# Editing an antibody Fv against a bacterial SnoaL-like protein

This site on a bacterial SnoaL-like domain-containing protein poses a mixed chemical problem. Its helices and loops place greasy side chains and exposed backbone beside lysines and glutamates, so a binder must cover nonpolar surface without leaving buried charges unpaired.

Target sequence: MTKQEMDATAEAYFTAVCAGDAEQLRALFADDVRWRIPKGAIEPYGGVHQGAEKIVGMMLGAVGESFVAGSQRFHVRTTLIGDDVVCKETEMTATAPDGRAYRNDYTFFFAFRGGSISEIREHVDTRYAAEFFG

Starting Fv: VH: QVQLQQSGAELMKPGASVKISCKATGYKFTRSFMEWVKQRPGHGLEWIGEIFPGAGDTNYNEKFKGKATFTADTSSNTAYMQLSSLTSEDSAVYYCARAKLLIFALIWYWGQGTSVTVSS VL: DIKMTQSPSSMYASLGERVTITCKASQDIGKGLSWFQQKPGKSPKTLIYRASNLLDGVPSRFSGSGSGQDYSLTISSLEYEDMGIYYCLQDSLDSSTFGSGTKLEIK

Predicted complex (target, then binder):
Amino acid sequence: MTKQEMDATAEAYFTAVCAGDAEQLRALFADDVRWRIPKGAIEPYGGVHQGAEKIVGMMLGAVGESFVAGSQRFHVRTTLIGDDVVCKETEMTATAPDGRAYRNDYTFFFAFRGGSISEIREHVDTRYAAEFFG
Amino acid sequence: QVQLQQSGAELMKPGASVKISCKATGYKFTRSFMEWVKQRPGHGLEWIGEIFPGAGDTNYNEKFKGKATFTADTSSNTAYMQLSSLTSEDSAVYYCARAKLLIFALIWYWGQGTSVTVSS
Amino acid sequence: DIKMTQSPSSMYASLGERVTITCKASQDIGKGLSWFQQKPGKSPKTLIYRASNLLDGVPSRFSGSGSGQDYSLTISSLEYEDMGIYYCLQDSLDSSTFGSGTKLEIK
């Protein structure tokens, strides 16, 4: 993939997640895509998850239950593009069902293989997140 | 409102198989785990395993591998558990439960239970 | 596998009494613990998720606390409707383990 194609695919990931569009999101992933979250991020999500259909369902399920539909936005601060990886430093904003504003730092590494995302490494301020939801 | 409606009580003979249904309403069936739990009188709650209906991915408690089989029908929003080679030790109430995925938690919502009685 | 040691197995308490039920995990479970109440003849009902978060509609006399391996459920002032069996659950996406249960009897 060209660097331009990789960057466009990473941006499409955010579009699909914010829209809650399972088919669009699935189309970006390799069949065996991995989703890595810091092991101290949250129970039960910490660790590595694998499989495109499972990951799409988990991502959109968690987002859909945690935030008001249509309220999620990713504000990209920095884009770094390597040979087979794109890093997106973002601030994510959303509205919780109780009306509180969620605003957190999310950094994503998207690894690519054969024209598809093969791994998503997600980094987030877990202390803020845990205090906001819990 | 989330509801899980389980199939009715079953009276079974030893060696038979039974299939319990759990119909889900009020949430995206393909975006949550469905849990299965056994409760024998005097033995508390035992986790049997789970299915993610959106992918058909299953995970079984080792104790129940070969005993329980999970399936899901996304067109009817119904999960199934089949129990094979029934014995009297399989006489129990069986629950399905939705494990609601939040970003940072799981919240369980339970079905009403299905009684299975295996005649001695 | 994670083991959950729940205590006591049963208890007898008076109306208005403060009640505490404990669960100990065999390893650090990072607050991945839920509490359920099962009233006689009914299915279990979630009281608390992630150790301390009270589910909407659960009376405020219920509270949960703990971290690491040690967790507790407290009823600040026991009411007749609180009779039943209480279970803790270590929950995760790959496996889950229930405590053995605590039967709470009132008189």
């Amino acid at each position: 993939m060209t660097k331009q194609e990789m960057d466009a695919t990473a941006e499409a990931y955010f579009t699909a997640v914010c829209a809650g569009d399972a088919e669009q999101l699935r189309a970006l992933f390799a069949d065996d895509v991995r989703w890595r979250i810091p092991k101290g991020a949250i129970e039960p999500y910490g660790g590595v998850h694998q499989g495109a259909e499972k990951i799409v369902g988990m991502m959109l399920g968690a987002v859909g239950e945690s935030f008001v539909a249509g309220s999620q936005r990713f504000h990209v601060r920095t884009t770094l593009i390597g040979d087979d990886v794109v890093c997106k430093e973002t601030e994510m904003t959303a509205t919780a069902p109780d009306g509180r504003a969620y605003r957190n730092d999310y950094t994503f590494f998207f690894a690519f293989r054969g024209g598809s995302i093969s791994e998503i490494r997600e980094h987030v301020d877990t202390r803020y997140a845990a205090e906001f939801f819990g | 409102q989330v509801q899980l409606q389980q199939s009715g009580a079953e009276l079974m003979k030893p060696g038979a198989s039974v299939k319990i249904s759990c119909k889900a309403t009020g949430y995206k069936f393909t975006r949550s785990f469905m849990e299965w739990v056994k409760q024998r009188p005097g033995h508390g709650l035992e986790w049997i395993g789970e299915i993610f209906p959106g992918a058909g991915d299953t995970n079984y408690n080792e104790k129940f591998k070969g005993k329980a089989t999970f399936t899901a029908d996304t067109s009817s929003n119904t999960a199934y558990m089949q129990l094979s080679s029934l014995t009297s030790e399989d006489s129990a109430v069986y629950y399905c439960a939705r494990a609601k995925l939040l970003i940072f938690a799981l919240i369980w919502y339970w079905g009403q239970g299905t009684s299975v009685t295996v005649s001695s | 596998d994670i083991k959950m040691t729940q205590s006591p197995s049963s208890m007898y308490a008076s109306l208005g009494e403060r009640v505490t039920i404990t669960c100990k995990a065999s390893q650090d479970i990072g607050k991945g613990l839920s509490w359920f109440q099962q009233k006689p003849g009914k299915s279990p009902k979630t009281l608390i998720y992630r150790a301390s978060n009270l589910l909407d509609g659960v009376p405020s006399r219920f509270s949960g606390s703990g971290s690491g391996q040690d967790y507790s459920l407290t009823i600040s002032s026991l009411e007749y409707e609180d009779m039943g069996i209480y279970y803790c659950l270590q929950d995760s996406l790959d496996s889950s383990t229930f405590g053995s249960g605590t039967k709470l009897e009132i008189k």

Every structure and outcome described here is computed rather than measured. Numbering is sequential along each chain, not by an antibody scheme. Binder residues are marked heavy or light, and all others belong to the target. Each variant is built on and compared with the current lead, initially the starting Fv.

## Light G32T

Light Gly32, in CDR-L1, only grazes target Glu43. The variant comes out far behind in the prediction and is dropped. It has no reliable pose, and such a faint original contact does not explain the loss.

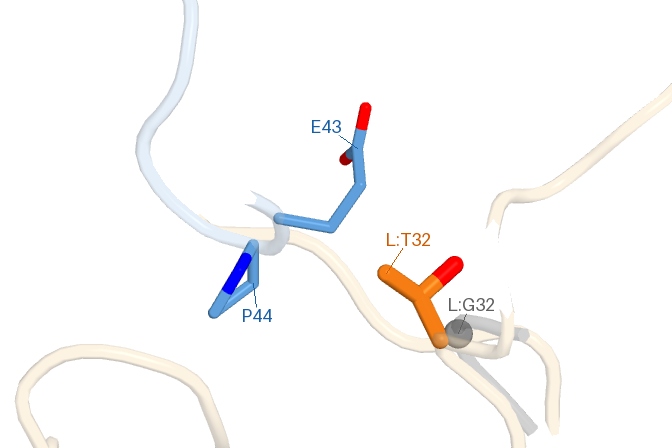
Light G32T near target Glu43 and Pro44, with the old side chain gray, the new one orange and target residues blue. Dashes in these pictures mark polar contacts in a single prediction; the text counts only contacts that most of the models share.

## Heavy L106F / light I29V

Heavy Leu106, in CDR-H3, rests against target Pro44, while light Ile29 brushes Glu43. Computed binding goes down sharply, and the pair is discarded. No dependable complex emerges. The ring may crowd the proline, or valine may loosen CDR-L1.

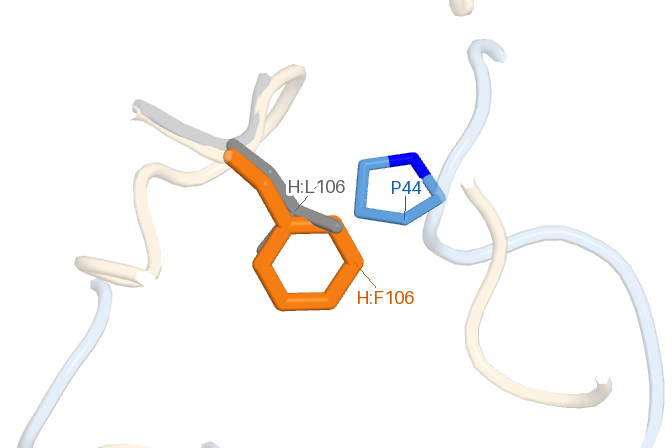
Heavy L106F beside target Pro44.

## Heavy I103V

Heavy Ile103, in CDR-H3, nestles among target Ala62, Ser66, Phe67 and Phe133 and forms a backbone hydrogen bond to Ser66. The edit is expected to reduce affinity greatly and is not kept. The pose becomes uncertain, suggesting that this largely nonpolar pocket needs a close fit that valine, one carbon shorter, cannot supply.

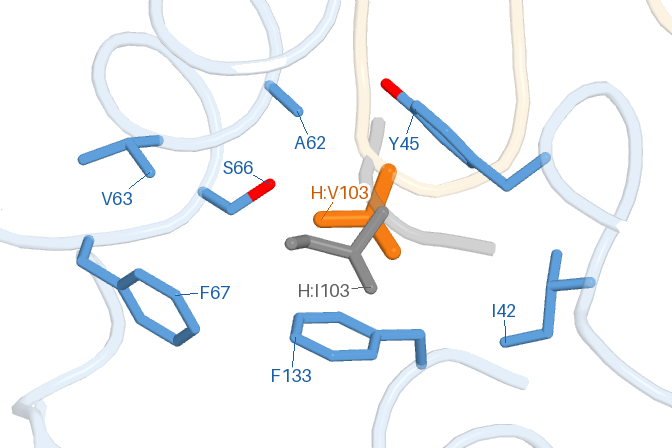
Heavy I103V among target Ala62, Ser66, Phe67 and Phe133.

## Heavy L102W

Heavy Leu102 lies against target Glu65 and makes a backbone hydrogen bond with Tyr45. Tryptophan falls far behind in the prediction, so leucine stays. No convincing pose is found, possibly because the bulky indole pushes that backbone out of position.

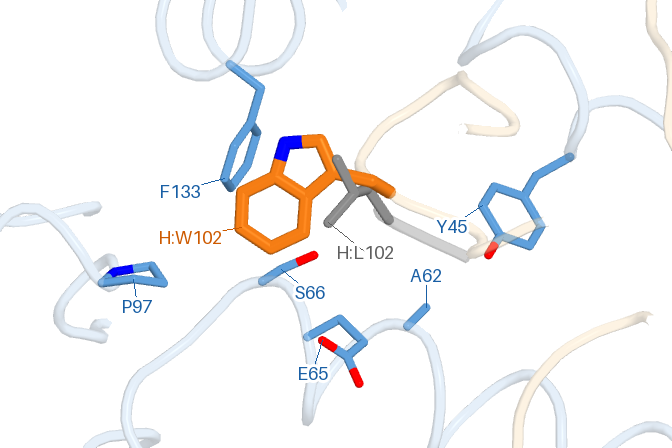
Heavy L102W, overlaid on the earlier design's pose, near target Tyr45 and Glu65.

## Heavy T30I/L102F

Heavy Thr30, in CDR-H1, skims target Gly57, and heavy Leu102 contacts Tyr45 and Glu65. A steep fall in computed binding rules the pair out. The pose is again unreliable, consistent with limited room for a ring at heavy 102, although T30I may contribute.

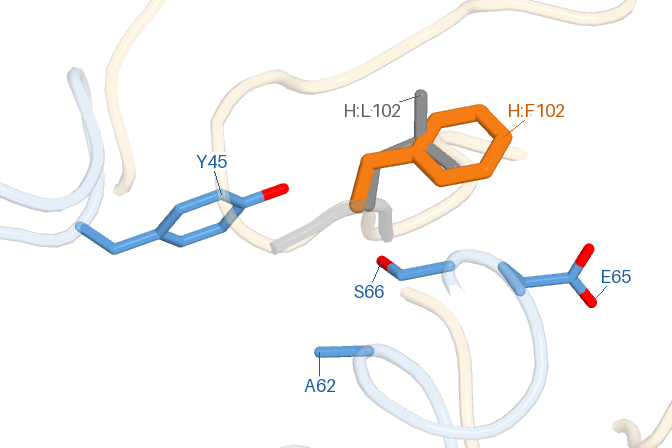
Heavy L102F near target Tyr45, Ala62, Glu65 and Ser66.

## Heavy F52I

Heavy Phe52, in CDR-H2, covers target Lys54, Gly57 and Met58. Isoleucine is expected to reduce affinity severely and is set aside. The model settles on no clear pose. A flat ring probably lies over the helix at glycine better than a branched chain can.

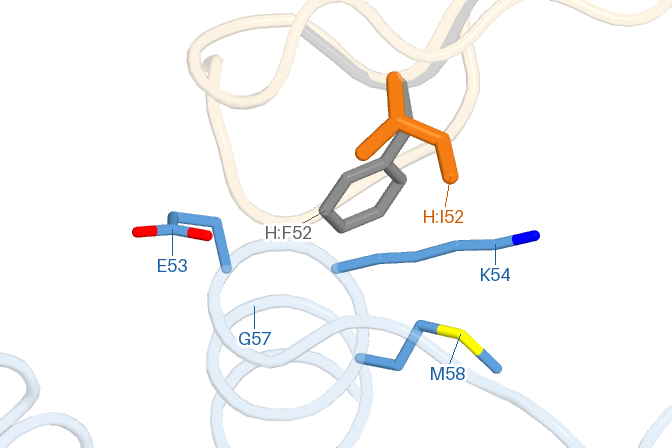
Heavy F52I, overlaid on the earlier design's pose, near target Lys54, Gly57 and Met58.

## Heavy R31Y

Heavy Arg31, in CDR-H1, leans on target Leu60 and Gly61. Computed binding goes up greatly, and this variant becomes the current lead. Heavy Tyr31 keeps those contacts and adds Gly57. The glycines leave the helix surface open, which likely suits a rigid ring better than a flexible, charged chain.

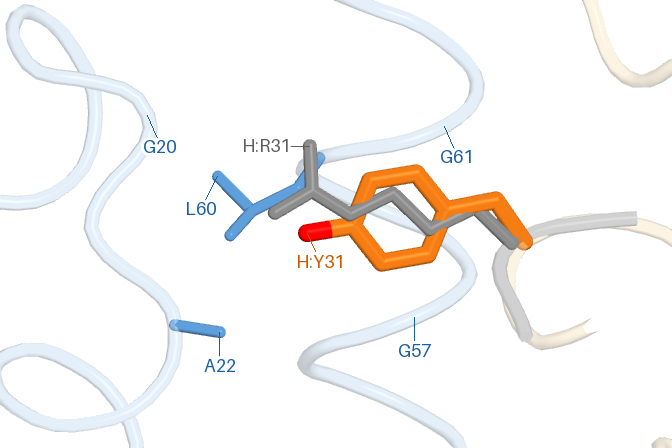
Heavy R31Y beside target Gly57, Leu60 and Gly61.

## Heavy I103Y / light R50V

Heavy Ile103 occupies the pocket by target Phe67 and Phe133, and light Arg50, in CDR-L2, touches Ile42. The variant finishes far behind in the prediction and is abandoned. It lacks a trustworthy pose. Tyrosine may overfill the pocket, but losing the arginine could also matter.

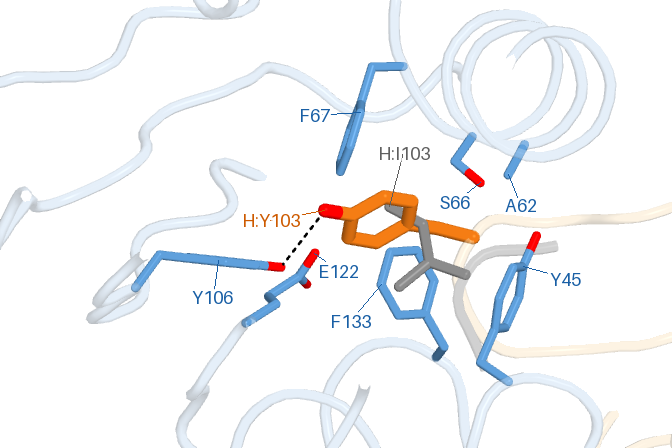
Heavy I103Y among target Ala62, Ser66, Phe67 and Phe133.

## Heavy F52Y

This edit adds a hydroxyl to heavy Phe52, the ring over target Lys54, Gly57 and Met58. Computed binding drops steeply, so phenylalanine remains. No firm pose results. Together with F52I, this suggests a need for a flat ring with no polar tip to accommodate.

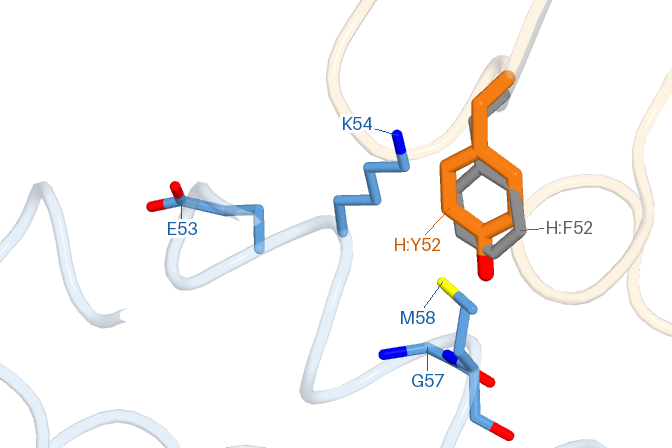
Heavy F52Y near target Lys54, Gly57 and Met58.

## Heavy F104M / light L55E

Heavy Phe104, in CDR-H3, meets target Ile42, Ala129 and Phe133, while light Leu55 has no lasting target contact. The pair comes out ahead in the prediction and is carried forward. Heavy Met104 retains the contacts and also reaches Ala130, whereas light Glu55 stays clear of the target. Flexible methionine may follow this nonpolar surface more closely, but neither edit is tested alone.

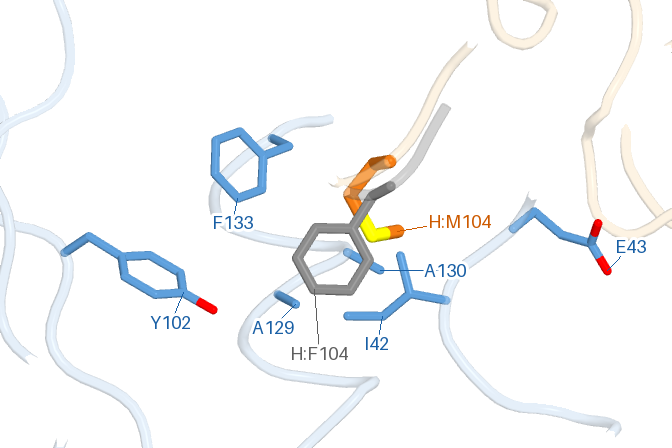
Heavy F104M near target Ile42, Ala129, Ala130 and Phe133.

## Heavy K28I/A99V

Neither heavy Lys28, in CDR-H1, nor heavy Ala99, in CDR-H3, touches the target consistently. Computed binding is about level, and the current lead stands. The new side chains find no steady partners either. Elsewhere, heavy Phe33 loses contact with Lys54 and heavy Leu101 with Tyr45, at no evident net cost.

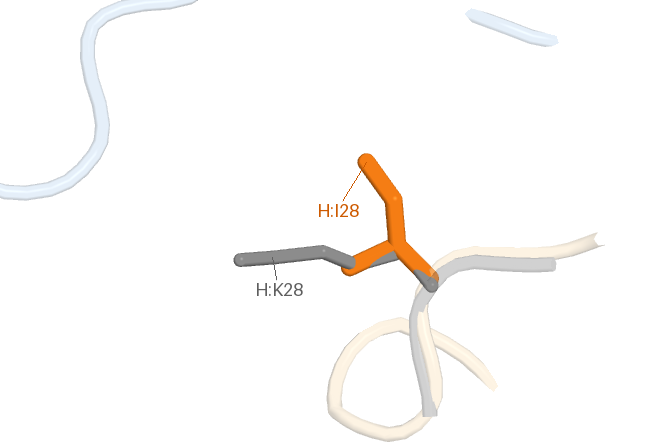
Heavy K28I, with no target residue close enough to be drawn.

## Heavy R98A

Heavy Arg98, at the base of CDR-H3, forms a salt bridge with target Glu65. Alanine is expected to reduce affinity drastically and is not adopted. The pose is no longer well defined, plausibly because the charge pair helps anchor the loop.

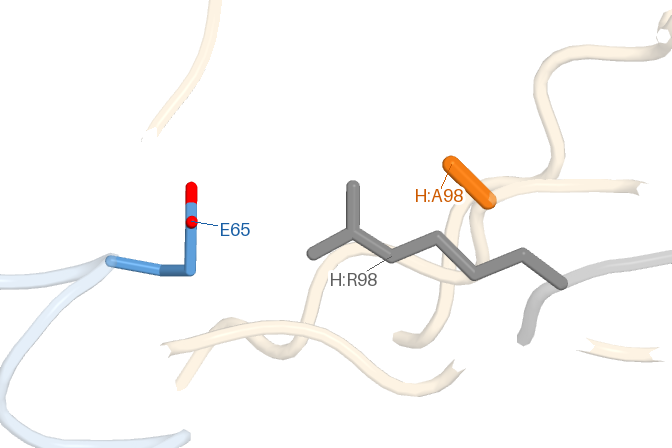
Heavy R98A near target Glu65.

## Heavy A99V / light G32T/N53K

In the current lead, heavy Ala99 and light Gly32 have no steady target contact, and light Asn53 grazes Phe133 and Gly134. This combination comes out behind in the prediction and is dropped. Light Thr32 now meets Ile42 and Glu43, and light Lys53 remains as peripheral as the asparagine. Heavy Leu101 loses Tyr45, as in the previous variant containing A99V, so valine may shift CDR-H3. That loss accompanied a neutral outcome before, leaving this decline unexplained.

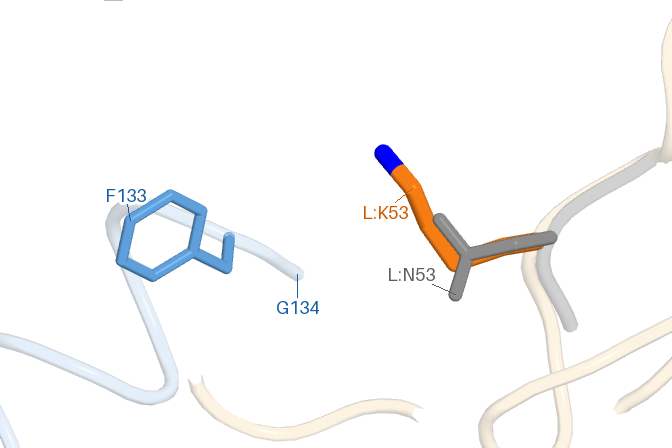
Light N53K beside target Phe133 and Gly134.

## Heavy D57I

Heavy Asp57, in CDR-H2, lies against target Lys54 and forms a salt bridge with it. Computed binding goes down by a wide margin, and aspartate is retained. No credible pose appears. Isoleucine presumably leaves the lysine's charge unpaired beside a greasy group.

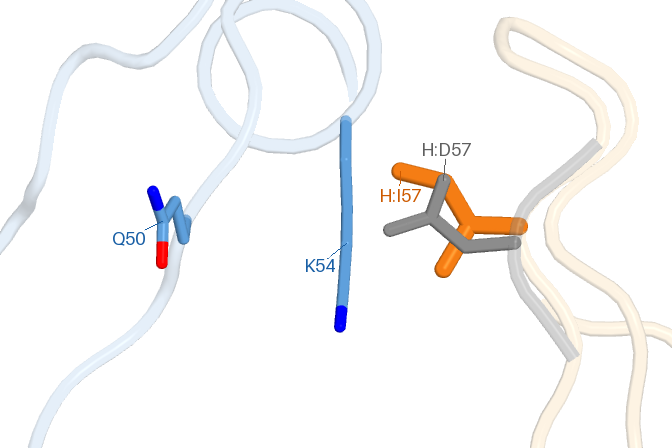
Heavy D57I, overlaid on the earlier design's pose, near target Gln50 and Lys54.

## Heavy Y31R

This edit returns heavy Tyr31, which covers target Gly57, Leu60 and Gly61, to arginine. The reversal lands far behind in the prediction, so tyrosine stays. Arginine keeps Leu60 and Gly61 but loses Gly57. Light Asn53 regains its contact and hydrogen bond with the Gly134 backbone, apparently too little to make up for the ring.

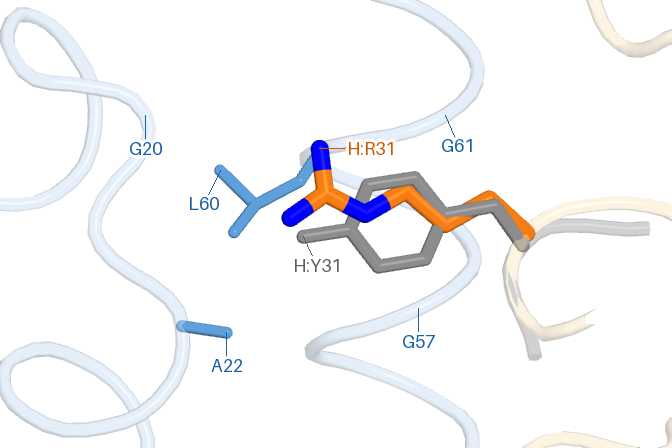
Heavy Y31R beside target Gly57, Leu60 and Gly61.

## Heavy F33V/L106K / light N53T

Heavy Phe33 presses on target Lys54 and Met58, heavy Leu106 rests on Pro44, and light Asn53 brushes Phe133 and Gly134. Together the edits are expected to reduce affinity greatly, and none is kept. The pose is indeterminate. Losing the ring or placing a charge against proline could be responsible, but the effects cannot be separated.

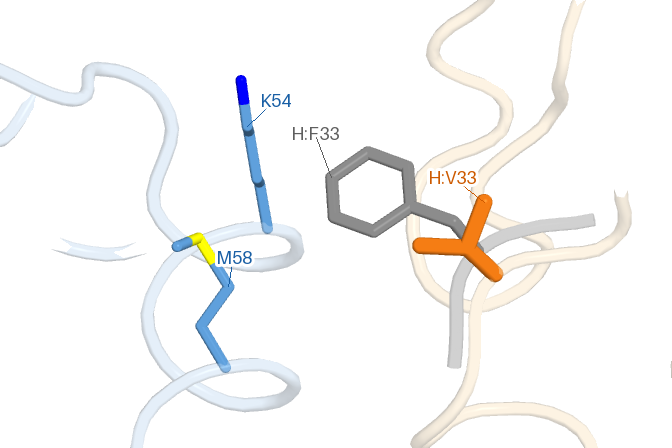
Heavy F33V near target Lys54 and Met58.

## Heavy K28I / light G30R/G32T

Light Gly30, in CDR-L1, just reaches target Glu43, while heavy Lys28 and light Gly32 have no stable target contact. Computed binding goes up, and all three edits are kept. Light Arg30 lies against Gly40 and Glu43, forms a salt bridge with Glu43, and hydrogen-bonds to the backbone of Lys39 and Gly40. Light Thr32 also touches Glu43, while heavy Ile28 makes no steady contact. Arginine suits such an acidic loop with exposed backbone and is a plausible source of the gain, especially as earlier G32T variants fall behind, but no variant isolates it.

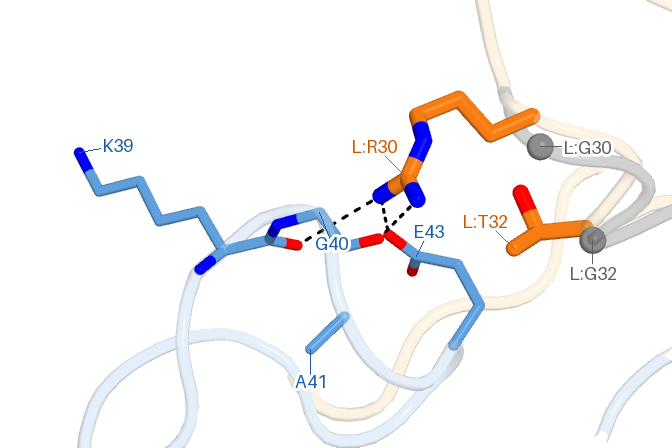
Light G30R/G32T beside target Lys39, Gly40, Ala41 and Glu43.

## The resulting design

The best design overall carries heavy K28I/R31Y/F104M and light G30R/G32T/L55E. It comes out far ahead of the starting Fv in the prediction, with a confidently modelled interface.

Final Fv: VH: QVQLQQSGAELMKPGASVKISCKATGYIFTYSFMEWVKQRPGHGLEWIGEIFPGAGDTNYNEKFKGKATFTADTSSNTAYMQLSSLTSEDSAVYYCARAKLLIMALIWYWGQGTSVTVSS VL: DIKMTQSPSSMYASLGERVTITCKASQDIRKTLSWFQQKPGKSPKTLIYRASNLEDGVPSRFSGSGSGQDYSLTISSLEYEDMGIYYCLQDSLDSSTFGSGTKLEIK

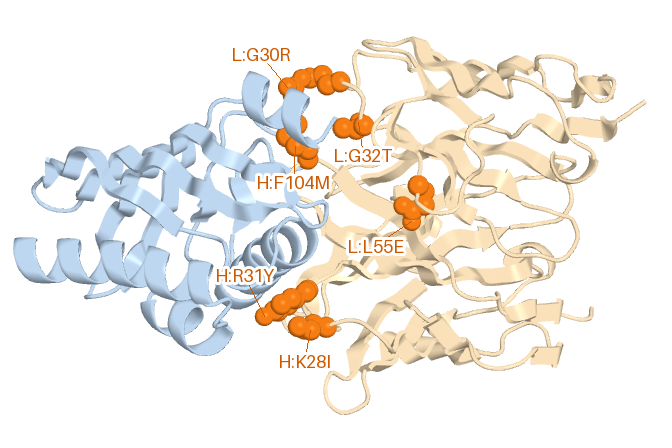
The whole final complex, with the target pale blue, the binder pale orange and side chains that differ from the start as orange spheres.

## What this target wants from a binder

The predictions favor flat rings along the target helix running through Lys54 and Gly61: tyrosine at heavy 31 and phenylalanine at heavy 52, supported by heavy Phe33. In CDR-H3 they favor closely fitting nonpolar chains, with heavy Leu101 and Leu102 by Tyr45, heavy Ile103 in the pocket by Phe67 and Phe133, and heavy Leu106 on Pro44. Heavy Met104 also fits, though its benefit is seen only alongside light L55E.

The modelled interface pairs the surrounding charges: heavy Asp57 with Lys54, heavy Arg98 and Lys100 with Glu65, and light Arg30 with Glu43.

The predictions argue against removing the charge at heavy 57 or 98, placing a bulky ring at heavy 102, shortening heavy 103, returning heavy 31 to arginine, or putting isoleucine or tyrosine at heavy 52. Light Thr32 is favored only in the company of light Arg30 and heavy Ile28.